The target was a PIN domain-containing protein from Verrucomicrobiota. Its site spanned several helices and neighbouring loops, with hydrophobic side chains bordered by charged ones.

Target sequence: MRLLDSNVVIYATQPSNAWLRGDMLSQPFAISQATRVEVLGWHRITPEDLRDLETFLEAGILLSITDAIADRAMRLRQEKKMSLGDAFIAATALEFDCELVTRNTDDYKHIAGLRLLNPFDQMPAALS

The starting binder was a 124-residue nanobody: QVQLVESGGGSVQAGGSLRLSCAASGSGSGIIAMAWFRQAPGKGREGVAVIFINPYYSDAVKGRFTISQDNAKNTLYLQMNSLKPEDTAMYYCAAPLSLRSSGDLLEEEAYDYWGQGTQVTVSS

Structure prediction before any mutation:
């Protein structure tokens, strides 16, 4: 199962990225509750943008932040400087055995056992 | 760290067109929103256009300028049509570090990364 980071959610919702939206919707995907807060709690340009984001997120599986995820996120931040959001997303992917879909694989590649996918590396294949 | 490099500036007569490009590189977190700002001599930097989910424009350029992006190439564009002498300015590409819960996206305080700028000069 694929876990989308906050940036991939935003990219997939943009009209210019129909190929990415189609690829994300072609298989089950998950998001962290932390991602939902970050994306929907961001500065609102228009009600249209909020509606488009909510519609996309409703197609995904929402994963709660459990005590186990919080414990793992703490350990990840103790091992290397990480933002709170990045630590929660990585911990969620590890605890649920998800492939983390992100454009910024370098932010996570130090984490043992974490599978990473940059969907922009396979852009033409995303339409098939 | 995000690095932004603008190009496509130049001189044009009023009524002409230009297309600006902004290439983004070195991103650790990726870019979720991108914007064009401009600064005329002796003035503050003002928002021109922003794209988050959908495009949004300042009143001064609405209907004449079109913002677009190619996320596969991590590139932002600004198509500027029907240019006026008032559009003469240094044009900057900008991106936020992360999602924020406050501020207008046409305000410079919403942005953390800035390019060096590209000059647009419109003669009458």
């Amino acid at each position: 199962m694929r876990l989308l980071d906050s940036n991939v959610v935003i990219y997939a919702t943009q009209p210019s990225n129909a190929w990415l939206r189609g690829d994300m919707l072609s298989q089950p995907f998950a998001i962290s509750q932390a991602t939902r807060v970050e994306v929907l709690g961001w500065h609102r340009i228009t009600p249209e943008d909020l509606r488009d984001l909510e519609t996309f997120l409703e197609a995904g599986i929402l994963l709660s932040i459990t005590d186990a995820i919080a414990d793992r996120a703490m350990r990840l931040r103790q091992e290397k400087k990480m933002s709170l959001g990045d630590a929660f997303i990585a911990a969620t992917a590890l605890e649920f055995d998800c492939e983390l879909v992100t454009r910024n694989t370098d932010d996570y590649k130090h984490i043992a056992g974490l599978r990473l996918l940059n969907p922009f590396d396979q852009m033409p294949a995303a339409l098939s | 760290q995000v690095q932004l490099v603008e190009s496509g500036g130049g001189s044009v007569q009023a009524g002409g067109s230009l297309r600006l490009s902004c290439a983004a590189s070195g991103s650790g977190s990726g870019i979720i929103a991108m914007a064009w700002f401009r600064q005329a001599p002796g003035k503050g930097r003002e928002g021109v256009a922003v794209i988050f989910i959908n495009p949004y424009y300042s009143d001064a350029v609405k209907g004449r300028f079109t913002i677009s992006q190619d996320n596969a190439k991590n590139t932002l564009y600004l198509q500027m049509n029907s240019l006026k002498p008032e559009d003469t300015a240094m044009y900057y590409c900008a991106a936020p570090l992360s999602l924020r819960s406050s501020g207008d996206l046409l305000e410079e305080e919403a942005y953390d990364y800035w390019g060096q700028g590209t000059q647009v000069t419109v003669s009458s």

Numbering is sequential along each chain, without an antibody scheme. Initially, CDR1 lay against target Asn7 and Tyr11, CDR2 against the helix bearing Asp49 and Asp52, and CDR3 against Trp42. All structures and mutation effects here were inferred from computational predictions, and none was measured.

Round 1 tried S27T and I53L. Binder Ser27 in CDR1 had no consistent contact, while Ile53 in CDR2 nestled among target Ile10, Thr13, Asp49, Asp52 and Leu53. Adding the pair was predicted to weaken binding, so the starting design remained the incumbent. No reliable pose emerged. Leucine's different branching may have fitted poorly, although S27T could also have contributed.

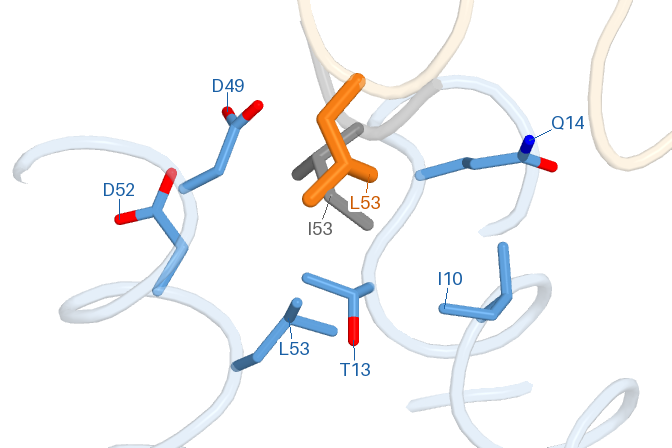
I53L beside target Ile10, Thr13 and Leu53, with the old side chain gray, the new one orange and target residues blue. Each close-up shows one of several predicted models, with close polar atoms joined by dashes; the text counts only contacts that most of the models share.

Round 2 changed the same free serine and packed isoleucine with S27N and I53Q. Introducing them lowered predicted affinity, and they were dropped. The binder could not be placed with confidence, but a polar amide would plausibly be a poor partner for target Ile10 and Leu53.

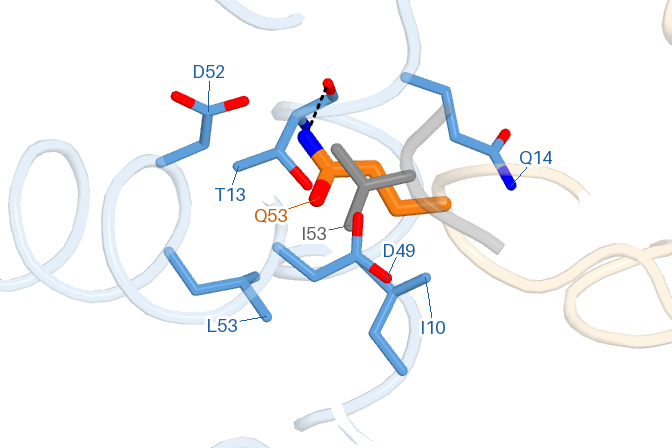
I53Q with target Ile10, Thr13, Asp49 and Leu53.

Round 3 combined I31K, N54H and D104L. Binder Ile31 had a backbone hydrogen bond with target Tyr11, Asn54 hydrogen-bonded to target Asp49 and Asp52, and CDR3's Asp104 had no regular partner. Engineered into the incumbent, these mutations loosened modelled binding and were discarded. The pose was uncertain. Histidine may have failed to reproduce asparagine's bonding geometry, though its effect was not isolated.

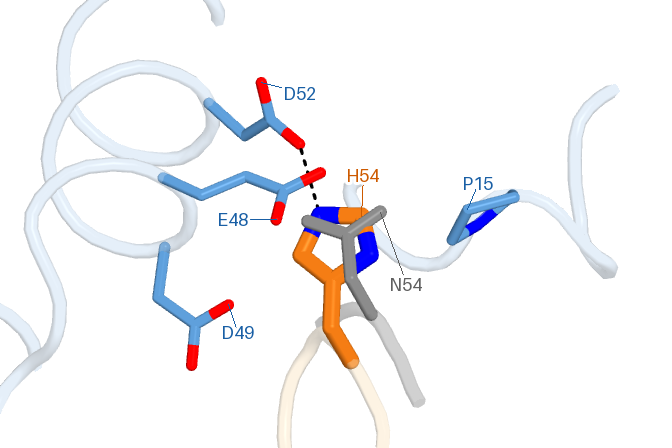
N54H near target Glu48, Asp49 and Asp52.

Round 4 brought S29K and A33W to CDR1 and S102D to CDR3. Ser29 had a backbone hydrogen bond with target Asn7 and rested on Asn104, while Ala33 and Ser102 only grazed target Trp42 and His43, respectively. With these added, binding was expected to be tighter, and the variant became the incumbent. Binder Trp33 now packed against target Trp42, Asp102 made a backbone hydrogen bond with target Arg44, and Tyr56 bonded to target Thr46. These gains probably outweighed Lys29 nearly leaving the interface and binder Phe52 losing target Leu53.

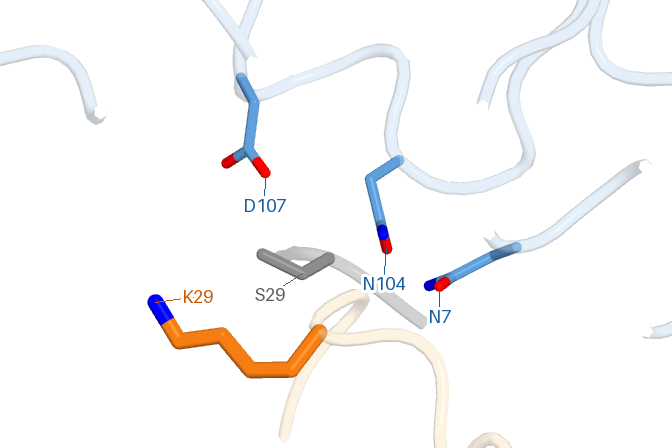
S29K alongside target Asn7, Asn104 and Asp107.

Round 5 tested G28I and D104G. Binder Gly28 brushed target Asn104, and binder Asp104 by now formed a salt bridge with target Arg44. Introducing both raised computed affinity, and they were carried forward. Ile28 found no lasting contact, but binder Glu107 took over the bridge to Arg44, and Lys29 engaged target Tyr11 and Arg103. Glycine may have let CDR3 present a better-placed acid.

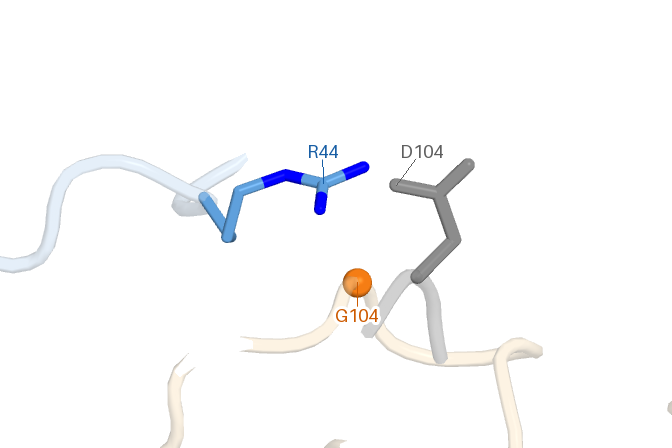
D104G next to target Arg44.

Round 6 made D102L and G103D in CDR3, where Asp102 lightly touched target His43 and Arg44, and Gly103 skimmed target Trp42 and Arg44. Built into the incumbent, the pair greatly loosened predicted binding and was rejected. No dependable pose was available to explain this, though the loop may have needed glycine's flexibility or the acid at 102.

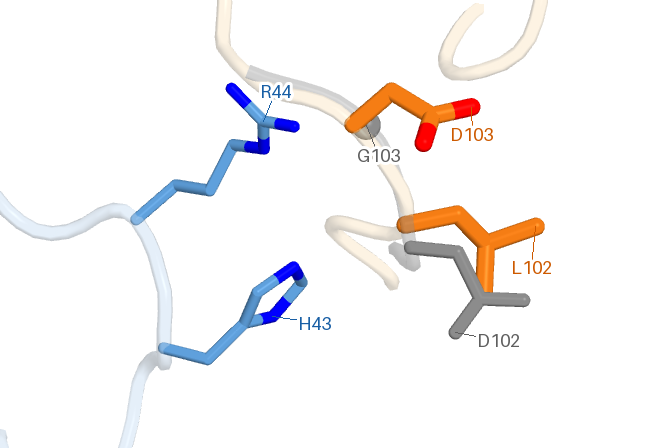
G103D and D102L beside target His43 and Arg44.

Round 7 paired I32V with L99K. Binder Ile32 lay against target Asn7 and Ile10, with a backbone bond to Gln14, and Leu99 contacted target Ile10 and Glu38. Adding them made little predicted difference to binding, so the incumbent stayed. Lys99 gained a salt bridge to Glu38 and a hydrogen bond to Asn7, and Val32 reached target Tyr11. However, binder Trp33 lost target Trp42, and Lys29 lost target Tyr11 and Arg103, so the changes may have cancelled.

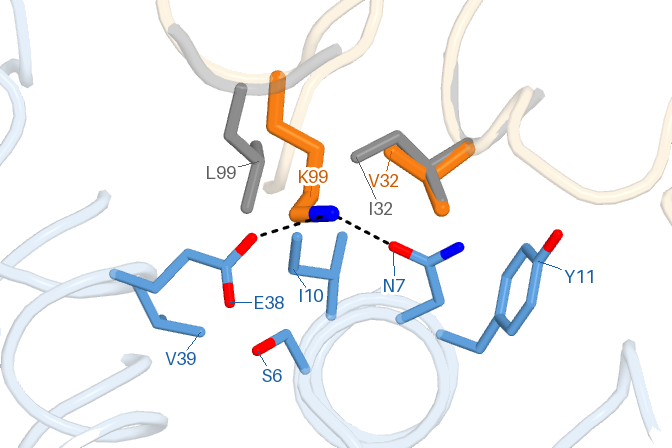
I32V and L99K among target Asn7, Ile10, Tyr11 and Glu38.

Round 8 tried F52W and L105W. Both old binder residues leaned on target Trp42, and Phe52 also met target Ile10, Gln14 and Asp49. Introducing the tryptophans sharply lowered expected affinity, and neither was kept. There was no trustworthy pose, but the larger rings may have overcrowded the space around Trp42.

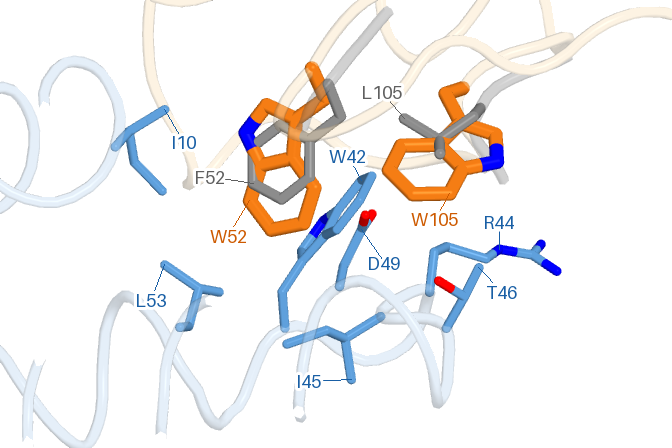
F52W and L105W with target Ile10, Trp42 and Asp49.

Round 9 combined K29G, W33A and I53V. Binder Lys29 contacted target Tyr11, Arg103 and Asn104, Trp33 covered target Trp42, and Ile53 sat against target Thr13, Asp49, Asp52 and Leu53. Engineered into the incumbent, the set loosened modelled binding greatly and was dropped. Gly29 made a backbone bond with target Asn7, but Ala33 fell short of Trp42, Val53 lost Asp52, and binder Glu107 lost its salt bridge. Removing the aromatic packing was a plausible cause, though it was not tested alone.

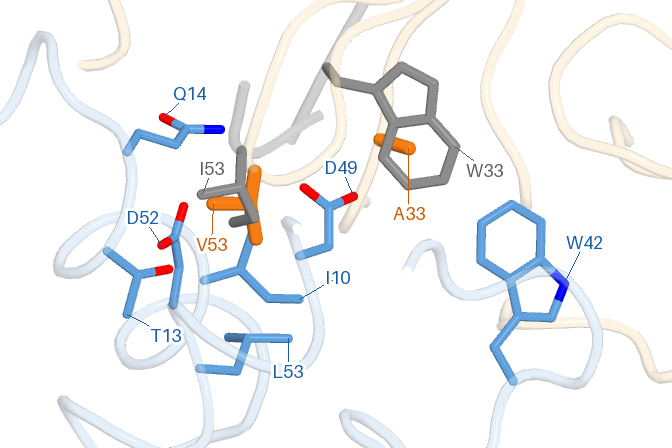
I53V and W33A with target Thr13, Trp42, Asp52 and Leu53.

Round 10 made K29S, I32V and G104V. Binder Lys29 lay by target Tyr11, Arg103 and Asn104, Ile32 by target Asn7 and Ile10, and Gly104 just reached target Arg44. Adding these was predicted to weaken binding, and the incumbent held. Ser29 and Val32 kept the old contacts, while Val104 settled against Arg44 and binder Glu107 lost its bridge there. Valine may have obstructed that charge pair.

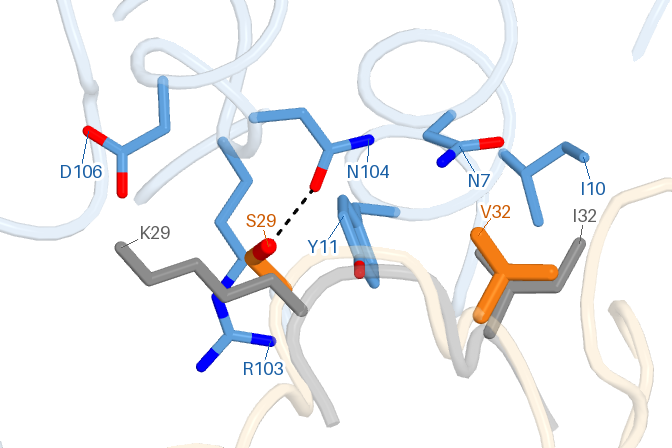
I32V and K29S near target Asn7, Ile10, Tyr11 and Asn104.

Round 11 tested G30D and I53V. Binder Gly30 grazed target Asn7 and Tyr11, and Ile53 lay between target Thr13 and the Asp49 helix. Introducing the pair left computed affinity about level, and it was not adopted. Asp30 only brushed target Asn104, while Val53 again lost target Asp52. Valine thus seemed tolerable, making it a less likely cause of the drop in round 9.

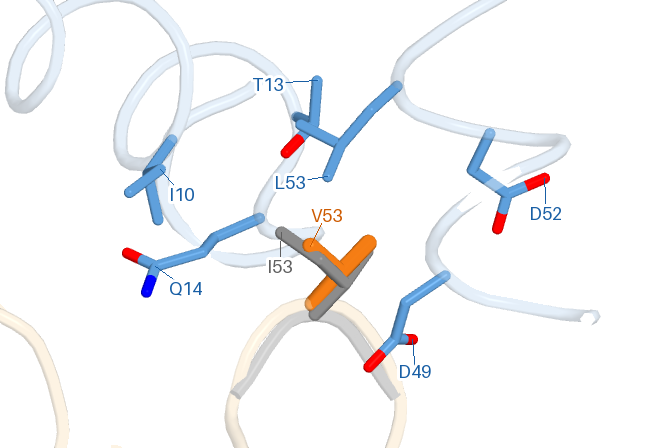
I53V amid target Thr13, Asp49, Asp52 and Leu53.

Round 12 tried I31F and N54P, replacing the binder residues that hydrogen-bonded to target Tyr11 and to Asp49 and Asp52, respectively. Placed in the incumbent, they loosened predicted binding severely and were discarded. The complex could not be modelled confidently. Proline has neither a side-chain amide nor a backbone NH, so it probably left those acids unsatisfied, though Phe31 may have shared the blame.

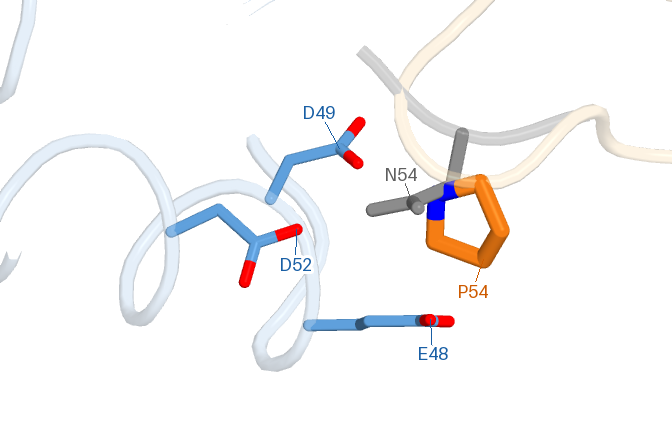
N54P, overlaid on the earlier design's pose, with target Glu48, Asp49 and Asp52.

Round 13 made P55I in CDR2 and R100D in CDR3, where neither old residue had a persistent target contact. Adding them was expected to tighten binding, and this became the incumbent. Ile55 stayed off the target and Asp100 only skimmed target Trp42, while binder Ile53 regained target Ile10 and Leu99 lost target Glu38. These contacts did not clearly explain the gain, which may have reflected loop shape or charge.

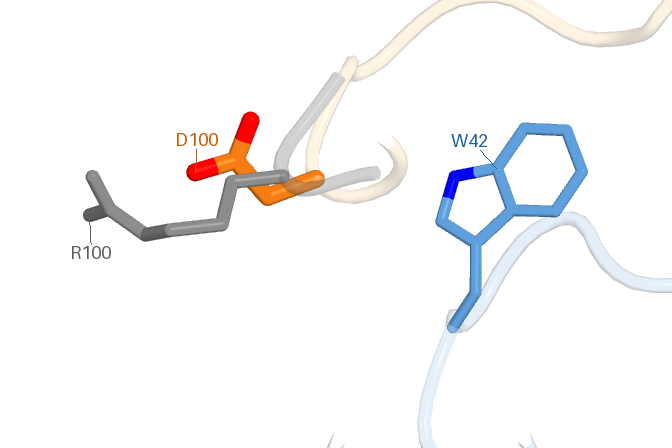
R100D beside target Trp42.

Round 14 paired S101R with E107D. Binder Ser101 had a backbone hydrogen bond with target Trp42, and Glu107 bridged to target Arg44. Introducing both lowered modelled affinity, so they were left out. Both interactions survived, leaving the cause unclear. The shorter acid may have strained the bridge, or the new arginine may have been repelled by Arg44.

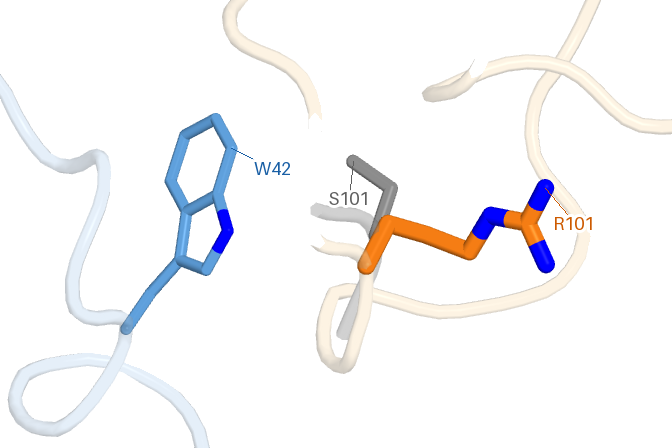
S101R next to target Trp42.

Round 15 tested K29G and L99F. Binder Lys29 contacted target Tyr11 and Asn104, while Leu99 rested on target Ile10 and had a backbone bond with Trp42. Engineered into the incumbent, the mutations roughly preserved predicted binding and were not retained. Phe99 spread across target Ile10, Glu38, Val39 and Trp42, and Gly29 bonded to target Asn7. Lost backbone bonds at binder Ile32 and Ser101 may have offset the extra packing.

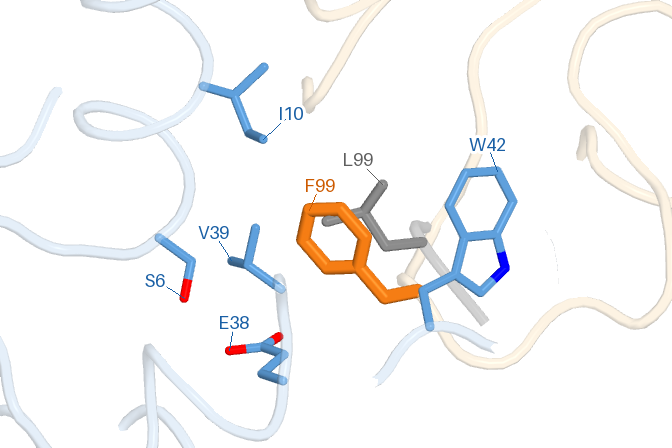
L99F among target Ile10, Glu38, Val39 and Trp42.

Round 16 combined K29G with G30S. Binder Lys29 still met target Tyr11 and Asn104, and Gly30 lightly touched target Asn7 and Tyr11. Adding the pair was predicted to tighten binding, and it was kept. Gly29 made backbone hydrogen bonds with target Asn7, Tyr11 and Asn104, and binder Ile28 reached target Arg103. Ser30 made little contact, but since earlier K29G combinations had brought no gain, it may have helped shape the loop.

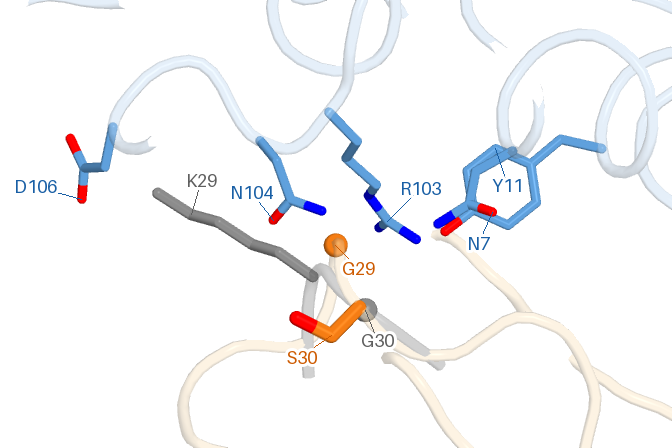
K29G and G30S with target Asn7, Tyr11, Arg103 and Asn104.

That variant was the best overall, with a confidently modelled interface and far better predicted binding than the start. It carried G28I, S29G, G30S, A33W, P55I, R100D, S102D and D104G.

Final sequence: QVQLVESGGGSVQAGGSLRLSCAASGSIGSIIWMAWFRQAPGKGREGVAVIFINIYYSDAVKGRFTISQDNAKNTLYLQMNSLKPEDTAMYYCAAPLSLDSDGGLLEEEAYDYWGQGTQVTVSS

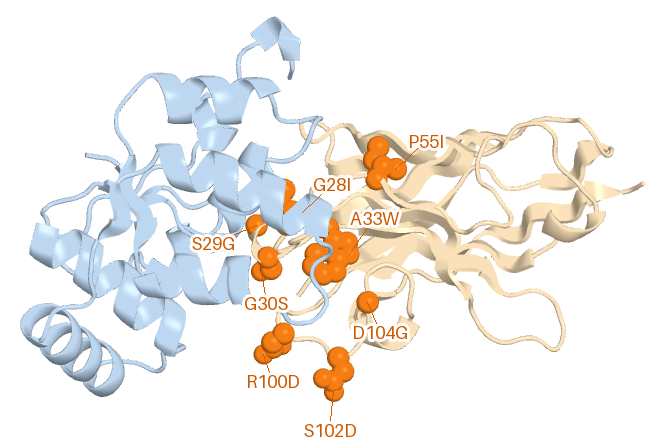
The whole final complex, with the target pale blue, the binder pale orange and side chains that differ from the start as orange spheres.

Most of the evidence came from grouped mutations, so individual preferences remained tentative. The predictions favored covering target Ile10 and Trp42 with hydrophobic binder residues: aromatics at Trp33 and Phe52, and aliphatics at Ile32, Leu99 and Leu105, although 99 also tolerated lysine or phenylalanine. In CDR2 they favored a beta-branched residue at 53, with Asn54 and Tyr56 donating hydrogen bonds to the target's acidic helix. CDR1 did best with small Gly29 and Ser30 and backbone bonding at 29, while target Arg44 was best served by binder Asp102, Gly104 and Glu107. The predictions disfavored combinations that put leucine or glutamine at 53, replaced Asn54 or Gly103, removed Trp33, shortened Glu107, or put tryptophans at both 52 and 105.